User: The target is the Mu-like prophage FluMu N-terminal domain-containing protein from unclassified Aureimonas, possibly just one domain of it.

Target sequence: MASTNITNKHEDALTVGGVTIQPGRTAAVPDFDIASQPEPIATWVKLGLLVDADAKPAAEEPKGKAKD

Starting minibinder sequence: SEEEEAIKIMSEAERKRMHKMLSSMIEKMLKELKKMPKGDKEVRAKIRILNLLRNGLGGAKKAPPLIASQFLRVALKIIKKLA

A model of the two together, with the target as the first chain:
């Protein structure tokens, strides 16, 4: 099963797929499809609080993330 | 820390009270925002955020206690920043 690198852009820890991601950090979440999450996790994704760290990296890199 | 994460689970009664409070806050805010000029990008963004939170509140009622508690706490922080 593949892991997805998820960045938590919120100021508090967020827990997805049994993984707690600290604010501003990126963690690998096993077997996680960011596009098909149920509510309420889908809300975090739609608000931009949870972001796929590996998606479209050329357009995303200027953000200055510590996990880059 | 691990204790901070584990201790943040709200009781069922507290989650129900907070769910009602947040739902009420969201509806009041949406009502006020819908009176404002629709071309304003900030107004549209706030309406989008509030609609998303309302949808998430519905899901939080069915979510495990940890996820529901986390959602309610985070949603409150977001709503306070929009006010």
């Amino acid at each position: 099963m593949a892991s997805t690198n998820i960045t938590n852009k919120h100021e508090d820890a967020l827990t997805v797929g049994g993984v707690t991601i600290q604010p501003g950090r990126t963690a690998a979440v096993p077997d996680f499809d960011i596009a098909s999450q149920p509510e309420p996790i889908a809300t975090w994704v739609k608000l931009g609080l949870l972001v796929d760290a590996d998606a479209k990296p050329a357009a995303e890199e200027p953000k200055g993330k510590a996990k880059d | 820390s691990e204790e901070e994460e584990a201790i943040k689970i709200m009781s069922e009664a507290e989650r129900k009270r907070m769910h009602k409070m947040l739902s009420s806050m969201i509806e009041k805010m949406l009502k006020e925002l819908k009176k404002m000029p629709k071309g304003d990008k900030e107004v549209r963004a706030k309406i989008r955020i509030l609609n998303l939170l309302r949808n998430g509140l519905g899901g939080a009622k069915k979510a495990p206690p940890l996820i529901a508690s986390q959602f309610l706490r985070v949603a409150l922080k977001i709503i306070k920043k929009l006010a």

All structures and outcomes here are model predictions, untested by experiment.

The first round is Q70H. In binder helix 4, Gln70 lies against the target's Leu14 and Thr15, hydrogen-bonding to the Ala13 and Thr15 backbone and the Thr15 side chain. How does this replacement alter the interaction?

Expert: The predicted interaction is diminished, so the starting sequence remains the working design. His70 keeps the backbone bonds but loses its hold on the Thr15 side chain, as does the binder's Ile67. A rigid ring probably fits this target strand less well than a flexible amide.

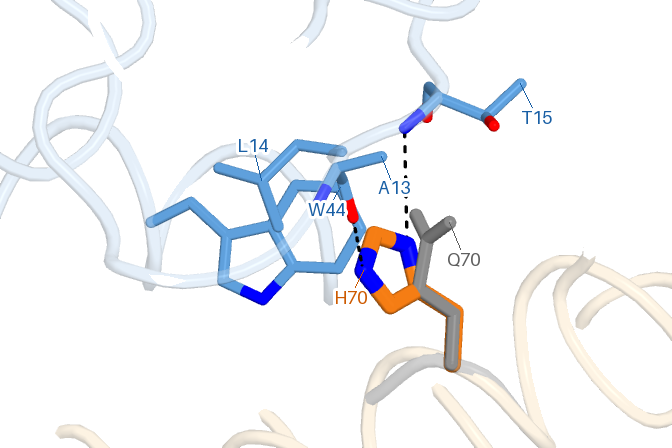
Q70H beside the target's Ala13, Leu14 and Thr15, with the old side chain gray, the new one orange and target residues blue. Dashes in these pictures mark polar contacts in a single prediction; the description keeps to bonds found in a majority of the models.

User: Take E5R+G59T. Glu5 in helix 1 rests on the target's Thr20, while Gly59 in helix 3 grazes its Glu39 and Pro40. Is this a stronger or weaker binder than the working design?

Expert: Neither, it is predicted to be about on par and is not kept. Arg5 has no lasting contact, Thr59 meets the target's Glu39, and the binder's Ile67 and Gln70 loosen their grip on target Thr15. Gains and losses may cancel.

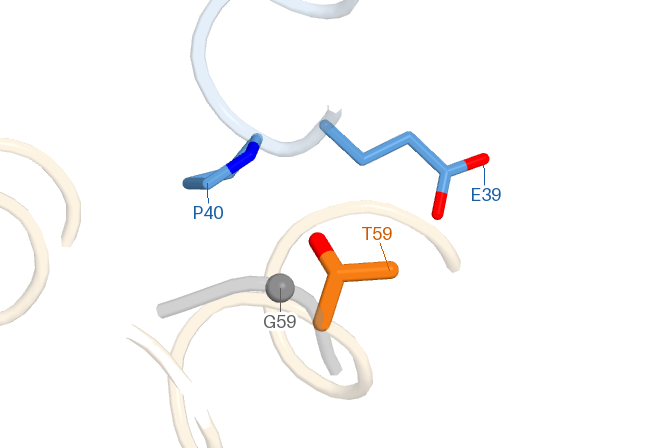
G59T with the target's Glu39 and Pro40.

User: Ala6 in helix 1 makes no consistent contact with the target. What's the likely effect of A6S?

Expert: Likely a gain in binding, and A6S enters the working design. Ser6 sits against the target's Ala13 and hydrogen-bonds to its backbone. A small hydroxyl seems well suited to reaching this loop without crowding it.

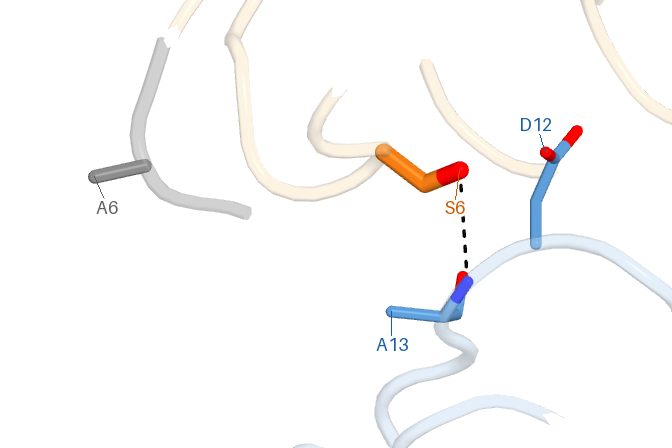
A6S near the target's Asp12 and Ala13, with the old binder overlaid on the new pose.

User: Asn55 in helix 3 only brushes the target's Glu39 and Thr43. Compared with the working design, does N55D improve binding?

Expert: No, predicted binding is on a par, and Asn55 stays. Asp55 puts a negative charge near the target's Glu39, but the position may be too peripheral for repulsion to matter much.

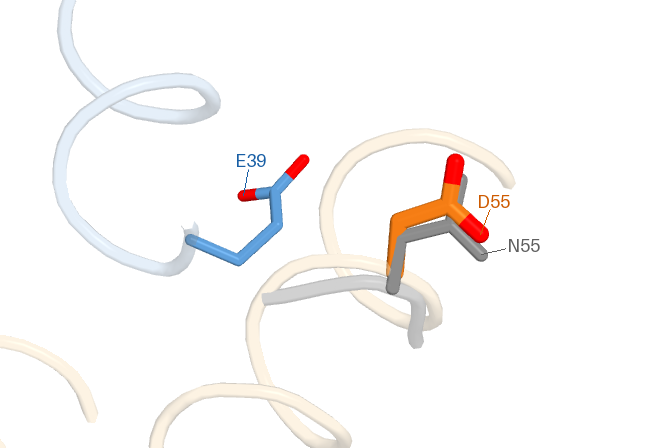
N55D with the target's Glu39.

User: In G56E+L66I, Gly56 of helix 3 lightly touches the target's Glu39, Pro40 and Thr43, and Leu66 of helix 4 leans on its Thr15. How does the interaction change?

Expert: The modelled interaction is greatly diminished, and both replacements are dropped. No reliable bound arrangement emerges. Glutamate may crowd the target helix and repel Glu39 where glycine leaves room, but the branching of Ile66 could also contribute.

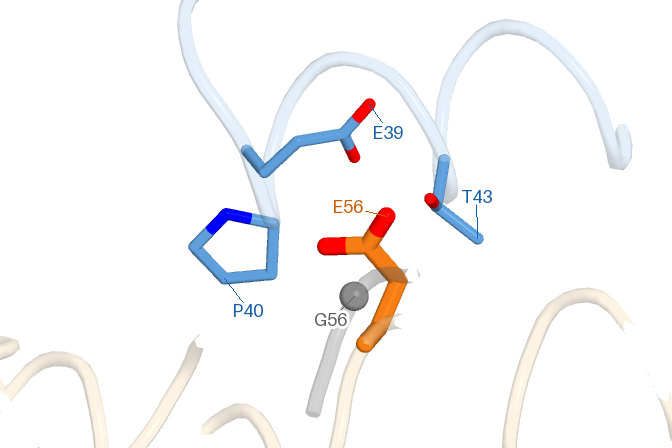
G56E with the target's Glu39, Pro40 and Thr43.

User: Neither Glu3 in helix 1 nor Ala45 in helix 3 holds a contact with the target. Is E3N+A45R stronger or weaker?

Expert: Stronger, by prediction, and both join the working design. Asn3 hydrogen-bonds to the target's Gln22 and touches its Pro23, while Arg45 finds no regular partner. The amide pairing is a plausible explanation, though neither replacement is tried alone.

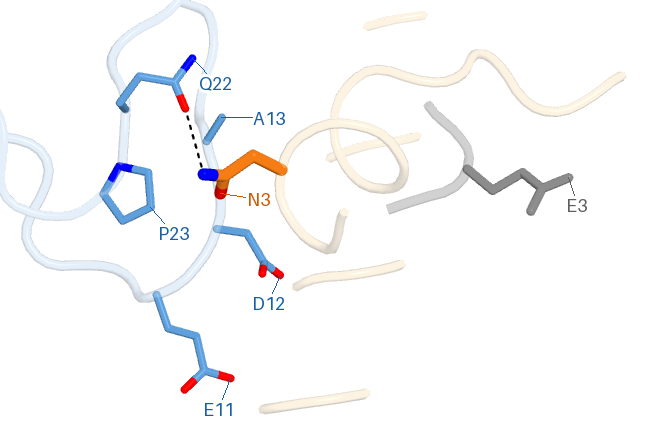
E3N near the target's Gln22 and Pro23, with the old binder overlaid on the new pose.

User: Lys77 in helix 4 lies along the target's Glu11 and Asp12, forming salt bridges with both. What's the likely effect of K77L?

Expert: Likely a loss in binding, so Lys77 stays. Leu77 only skims the target's His10 and Glu11. This acidic loop appears to favor a long, positive side chain, and leucine offers neither the charge nor the reach.

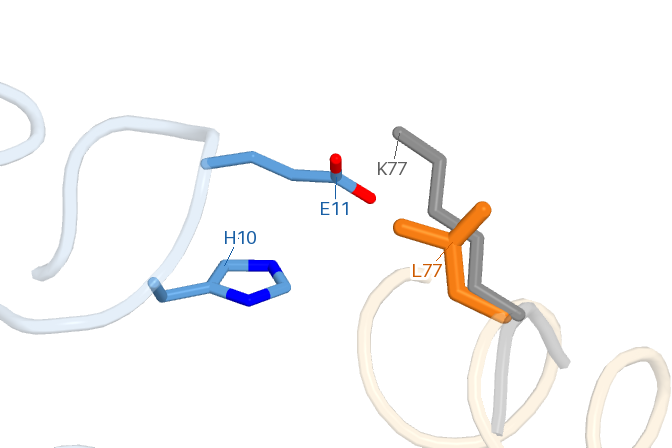
K77L near the target's His10 and Glu11, with the old binder overlaid on the new pose.

User: Consider Q70E+K77A. Gln70 touches the target's Leu14 and hydrogen-bonds to its Thr15, while Lys77 pairs with its Glu11 and Asp12. Does binding improve?

Expert: No, predicted binding declines sharply, and the pair is discarded. Glu70 preserves the glutamine's contacts, but Ala77 loses touch with the target and the binder's Ile67 leaves target Thr15. Removing a positive charge and adding a negative one near an acidic loop probably both hurt, though their shares are unknown.

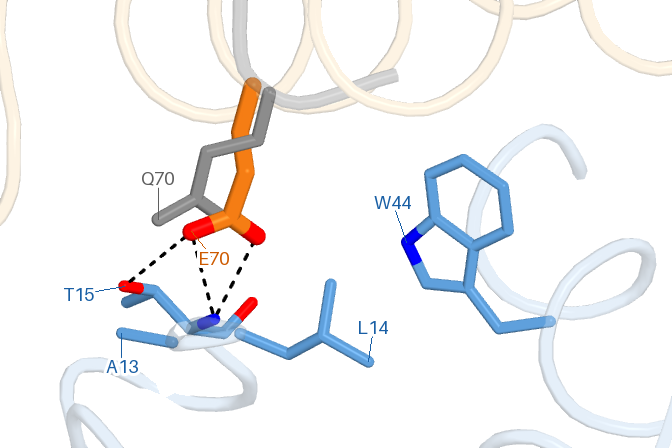
Q70E with the target's Ala13, Leu14, Thr15 and Trp44.

User: Ile67 in helix 4 nestles against the target's Thr15 and Pro40. How does I67R alter the interaction?

Expert: The computed interaction is diminished, and Ile67 is retained. Arg67 touches the target's Pro40 and Ile41 but no longer its Thr15. A compact hydrophobic group seems to link the target's strand and helix better than a long, charged one.

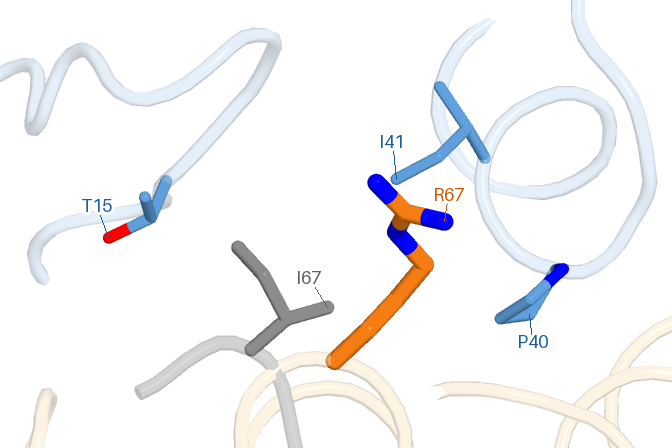
I67R with the target's Thr15, Pro40 and Ile41.

User: Val74 in helix 4 sits against the target's His10 and Trp44. Is V74S a stronger or weaker binder?

Expert: It is predicted to be stronger, and Ser74 is carried forward. Serine stays against both rings and now hydrogen-bonds to each. Both carry nitrogen, so a hydroxyl can satisfy polar groups that valine merely covers. That apparently outweighs the loss of the salt bridge from binder Lys77 to target Glu11.

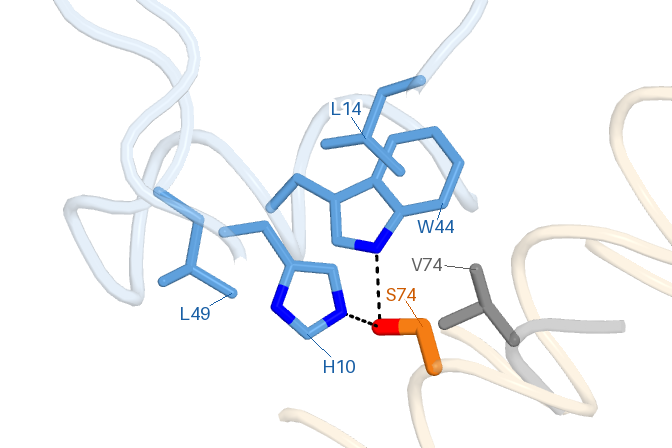
V74S with the target's His10, Leu14, Trp44 and Leu49.

User: Ala63, in the loop before helix 4, rests on the target's Pro40. What's the likely effect of A63L?

Expert: Likely a large loss in binding, so Ala63 stays. Leu63 still touches Pro40, but the binder's Ile67 no longer does. The extra bulk may act as a wedge where alanine allows a close approach.

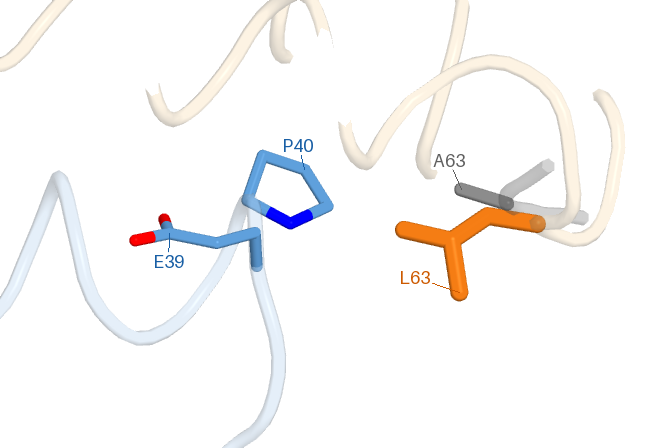
A63L with the target's Glu39 and Pro40.

User: The binder's Ile47, in helix 3, has no regular target contact. Does I47M improve on the working design?

Expert: No, modelled binding is on a par, and the replacement is left out. Met47 does not engage the target either, so this exchange of hydrophobic side chains probably goes unfelt at the interface.

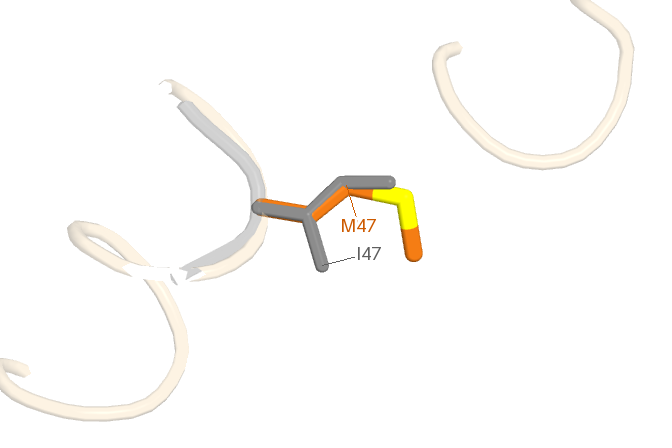
I47M, with no target residue close enough to draw.

User: The binder's Ser23, in helix 2, also lies away from the target. What does S23T do to the interaction?

Expert: It leaves the predicted interaction essentially unaltered, and Ser23 stays. Threonine keeps the hydroxyl and adds a methyl group, with no target residue nearby to use either.

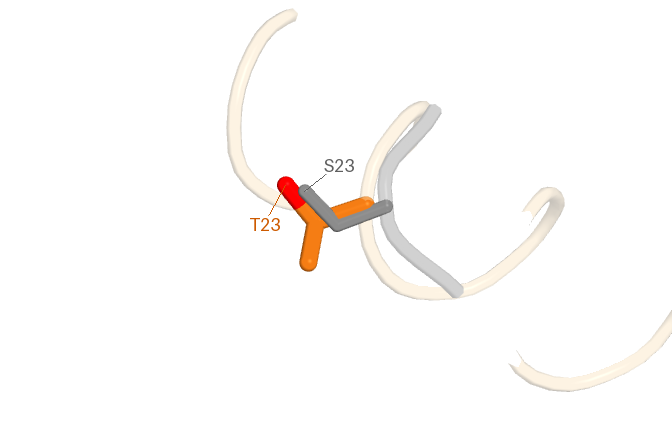
S23T, with no target residue within drawing range.

User: Leu53 in helix 3 makes glancing contact with the target's Thr43 and Leu47. Is L53F stronger or weaker?

Expert: Neither, it is expected to be about on par and is not adopted. Phe53 presses more fully against both, and the binder's Ala60 reaches target Pro40. However, a backbone hydrogen bond from binder Gly56 to target Thr43 disappears, perhaps offsetting the added packing.

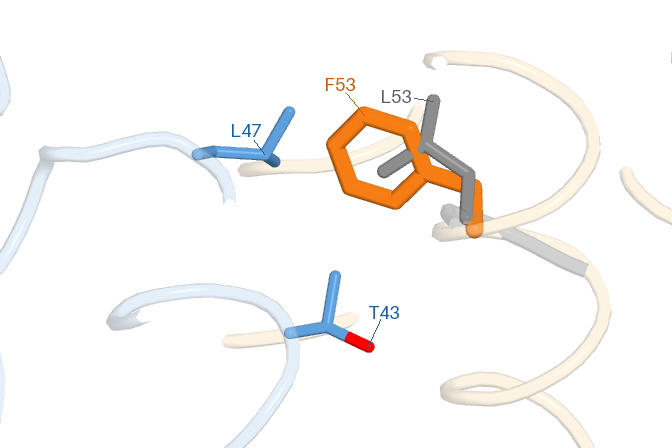
L53F with the target's Thr43 and Leu47.

User: In L30K+N55D, Leu30 of helix 2 has no target partner, and Asn55 brushes the target's Glu39 and Thr43. What's the likely effect?

Expert: Likely no real change, and neither is kept. Lys30 stays clear of the target, and Asp55 again sits near the like charge of Glu39. As with N55D alone, that seems to be tolerated.

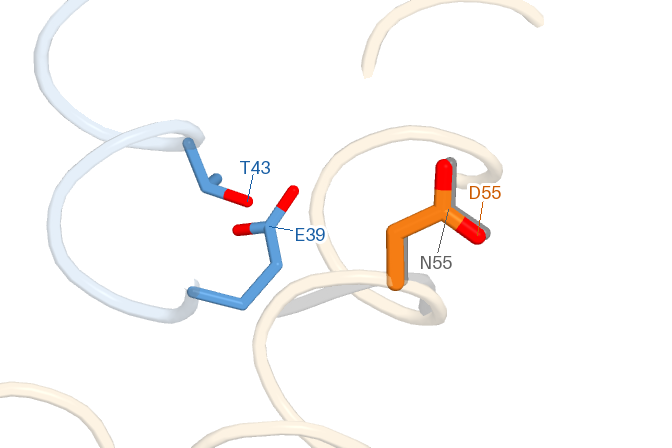
N55D with the target's Glu39 and Thr43.

User: Lys81, near the end of helix 4, forms a salt bridge with the target's Glu11. Does K81P improve binding?

Expert: No, computed binding is on a par, and Lys81 remains. Pro81 gives up the bridge, suggesting that this outlying charge pair adds little. So close to the chain's end, proline also has little helix to disrupt.

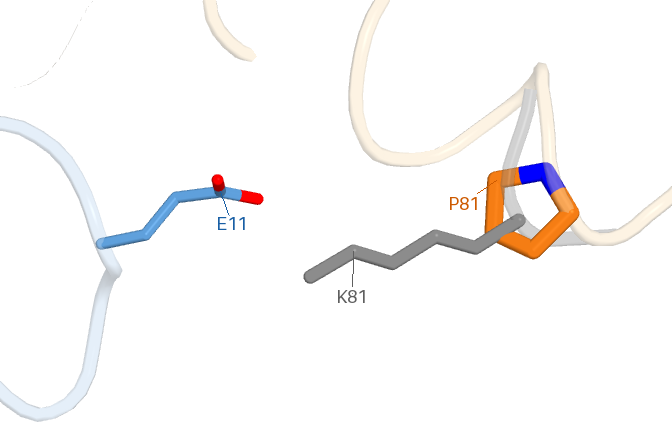
K81P with the target's Glu11.

User: F71P+K77P changes helix 4, where Phe71 fits against the target's Pro40, Thr43 and Trp44, and Lys77 touches its Glu11 and forms a salt bridge with its Asp12. How is the interaction altered?

Expert: The predicted interaction is severely diminished, and the working design stands. The binder cannot be placed on the target with confidence. The pair removes an aromatic ring and a charge, and prolines within the helix probably distort it, so the loss cannot be assigned to either position.

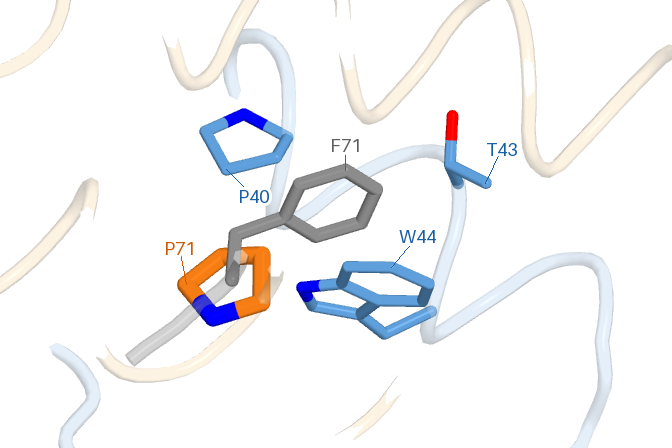
F71P with the target's Pro40, Thr43 and Trp44.

User: In helix 4, Leu66 touches the target's Thr15, and Ile67 its Thr15 and Pro40. Is L66S+I67S stronger or weaker?

Expert: Much weaker in the predictions, so neither is kept. Ser66 loses contact, and Ser67 only grazes the target's Pro40 and Ile41. Binder Gln70 loses a hydrogen bond to target Thr15 and its contact with Trp44, and binder Ser74 loses its bond to Trp44. Further along, binder Ile78 and Lys81 settle against target Trp44 and Glu11, respectively. The helix probably shifts without its hydrophobic support.

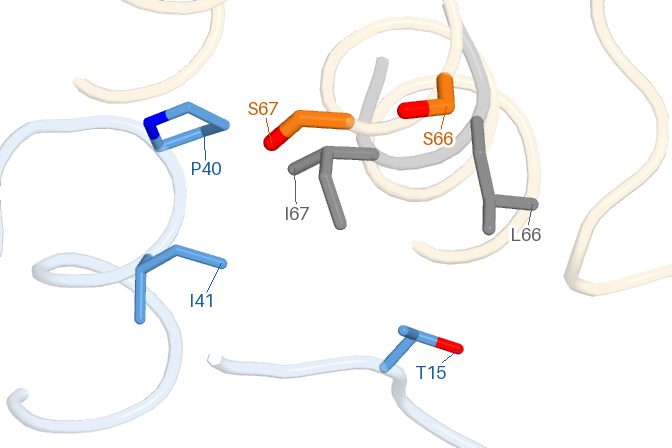
L66S+I67S with the target's Thr15, Pro40 and Ile41.

User: Which design comes out best overall?

Expert: The one carrying E3N+A6S+A45R+V74S. It is predicted to bind far better than the start, with a confidently modelled interface.

Final sequence: SENEESIKIMSEAERKRMHKMLSSMIEKMLKELKKMPKGDKEVRRKIRILNLLRNGLGGAKKAPPLIASQFLRSALKIIKKLA

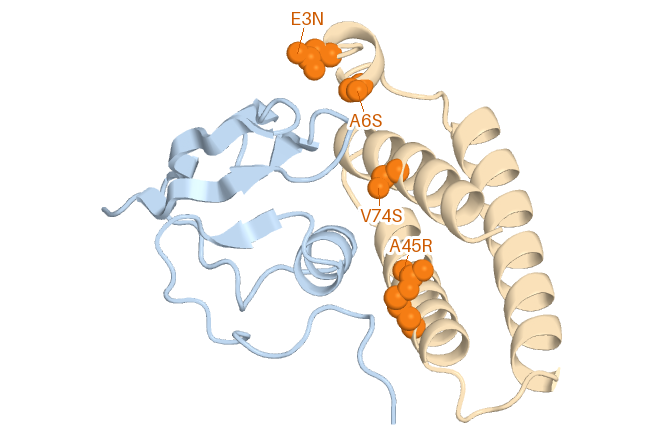
The whole final complex, with the target pale blue, the binder pale orange and side chains that differ from the start as orange spheres.

User: What does this target want from a binder?

Expert: The predictions favor an intact helix 4 with hydrophobic side chains at its start and polar ones further along. Binder Leu66 and Ile67 cover target Thr15, with Ile67 also reaching Pro40. Binder Phe71 lies against target Pro40, Thr43 and Trp44, though it is never changed alone. Position 70 suits a flexible amide for target Thr15, position 74 a small hydroxyl for His10 and Trp44, and position 77 a positive charge for Asp12.

In helix 1, the predictions favor Ser6 beside target Ala13 and, less certainly, Asn3 beside Gln22. In helix 3, Ile49 and Leu52 cover target Leu47, while Lys41 pairs with target Asp68, but these positions are never varied. Binder positions 23, 30, 47, 53, 55 and 81 tolerate the replacements tried, without a predicted gain.

The predictions argue against bulk at binder position 63, histidine at 70, arginine at 67 and losing the charge at 77. On evidence from paired replacements only, they also disfavor glutamate at 56 or 70, serines at 66 and 67, and prolines in the middle of helix 4.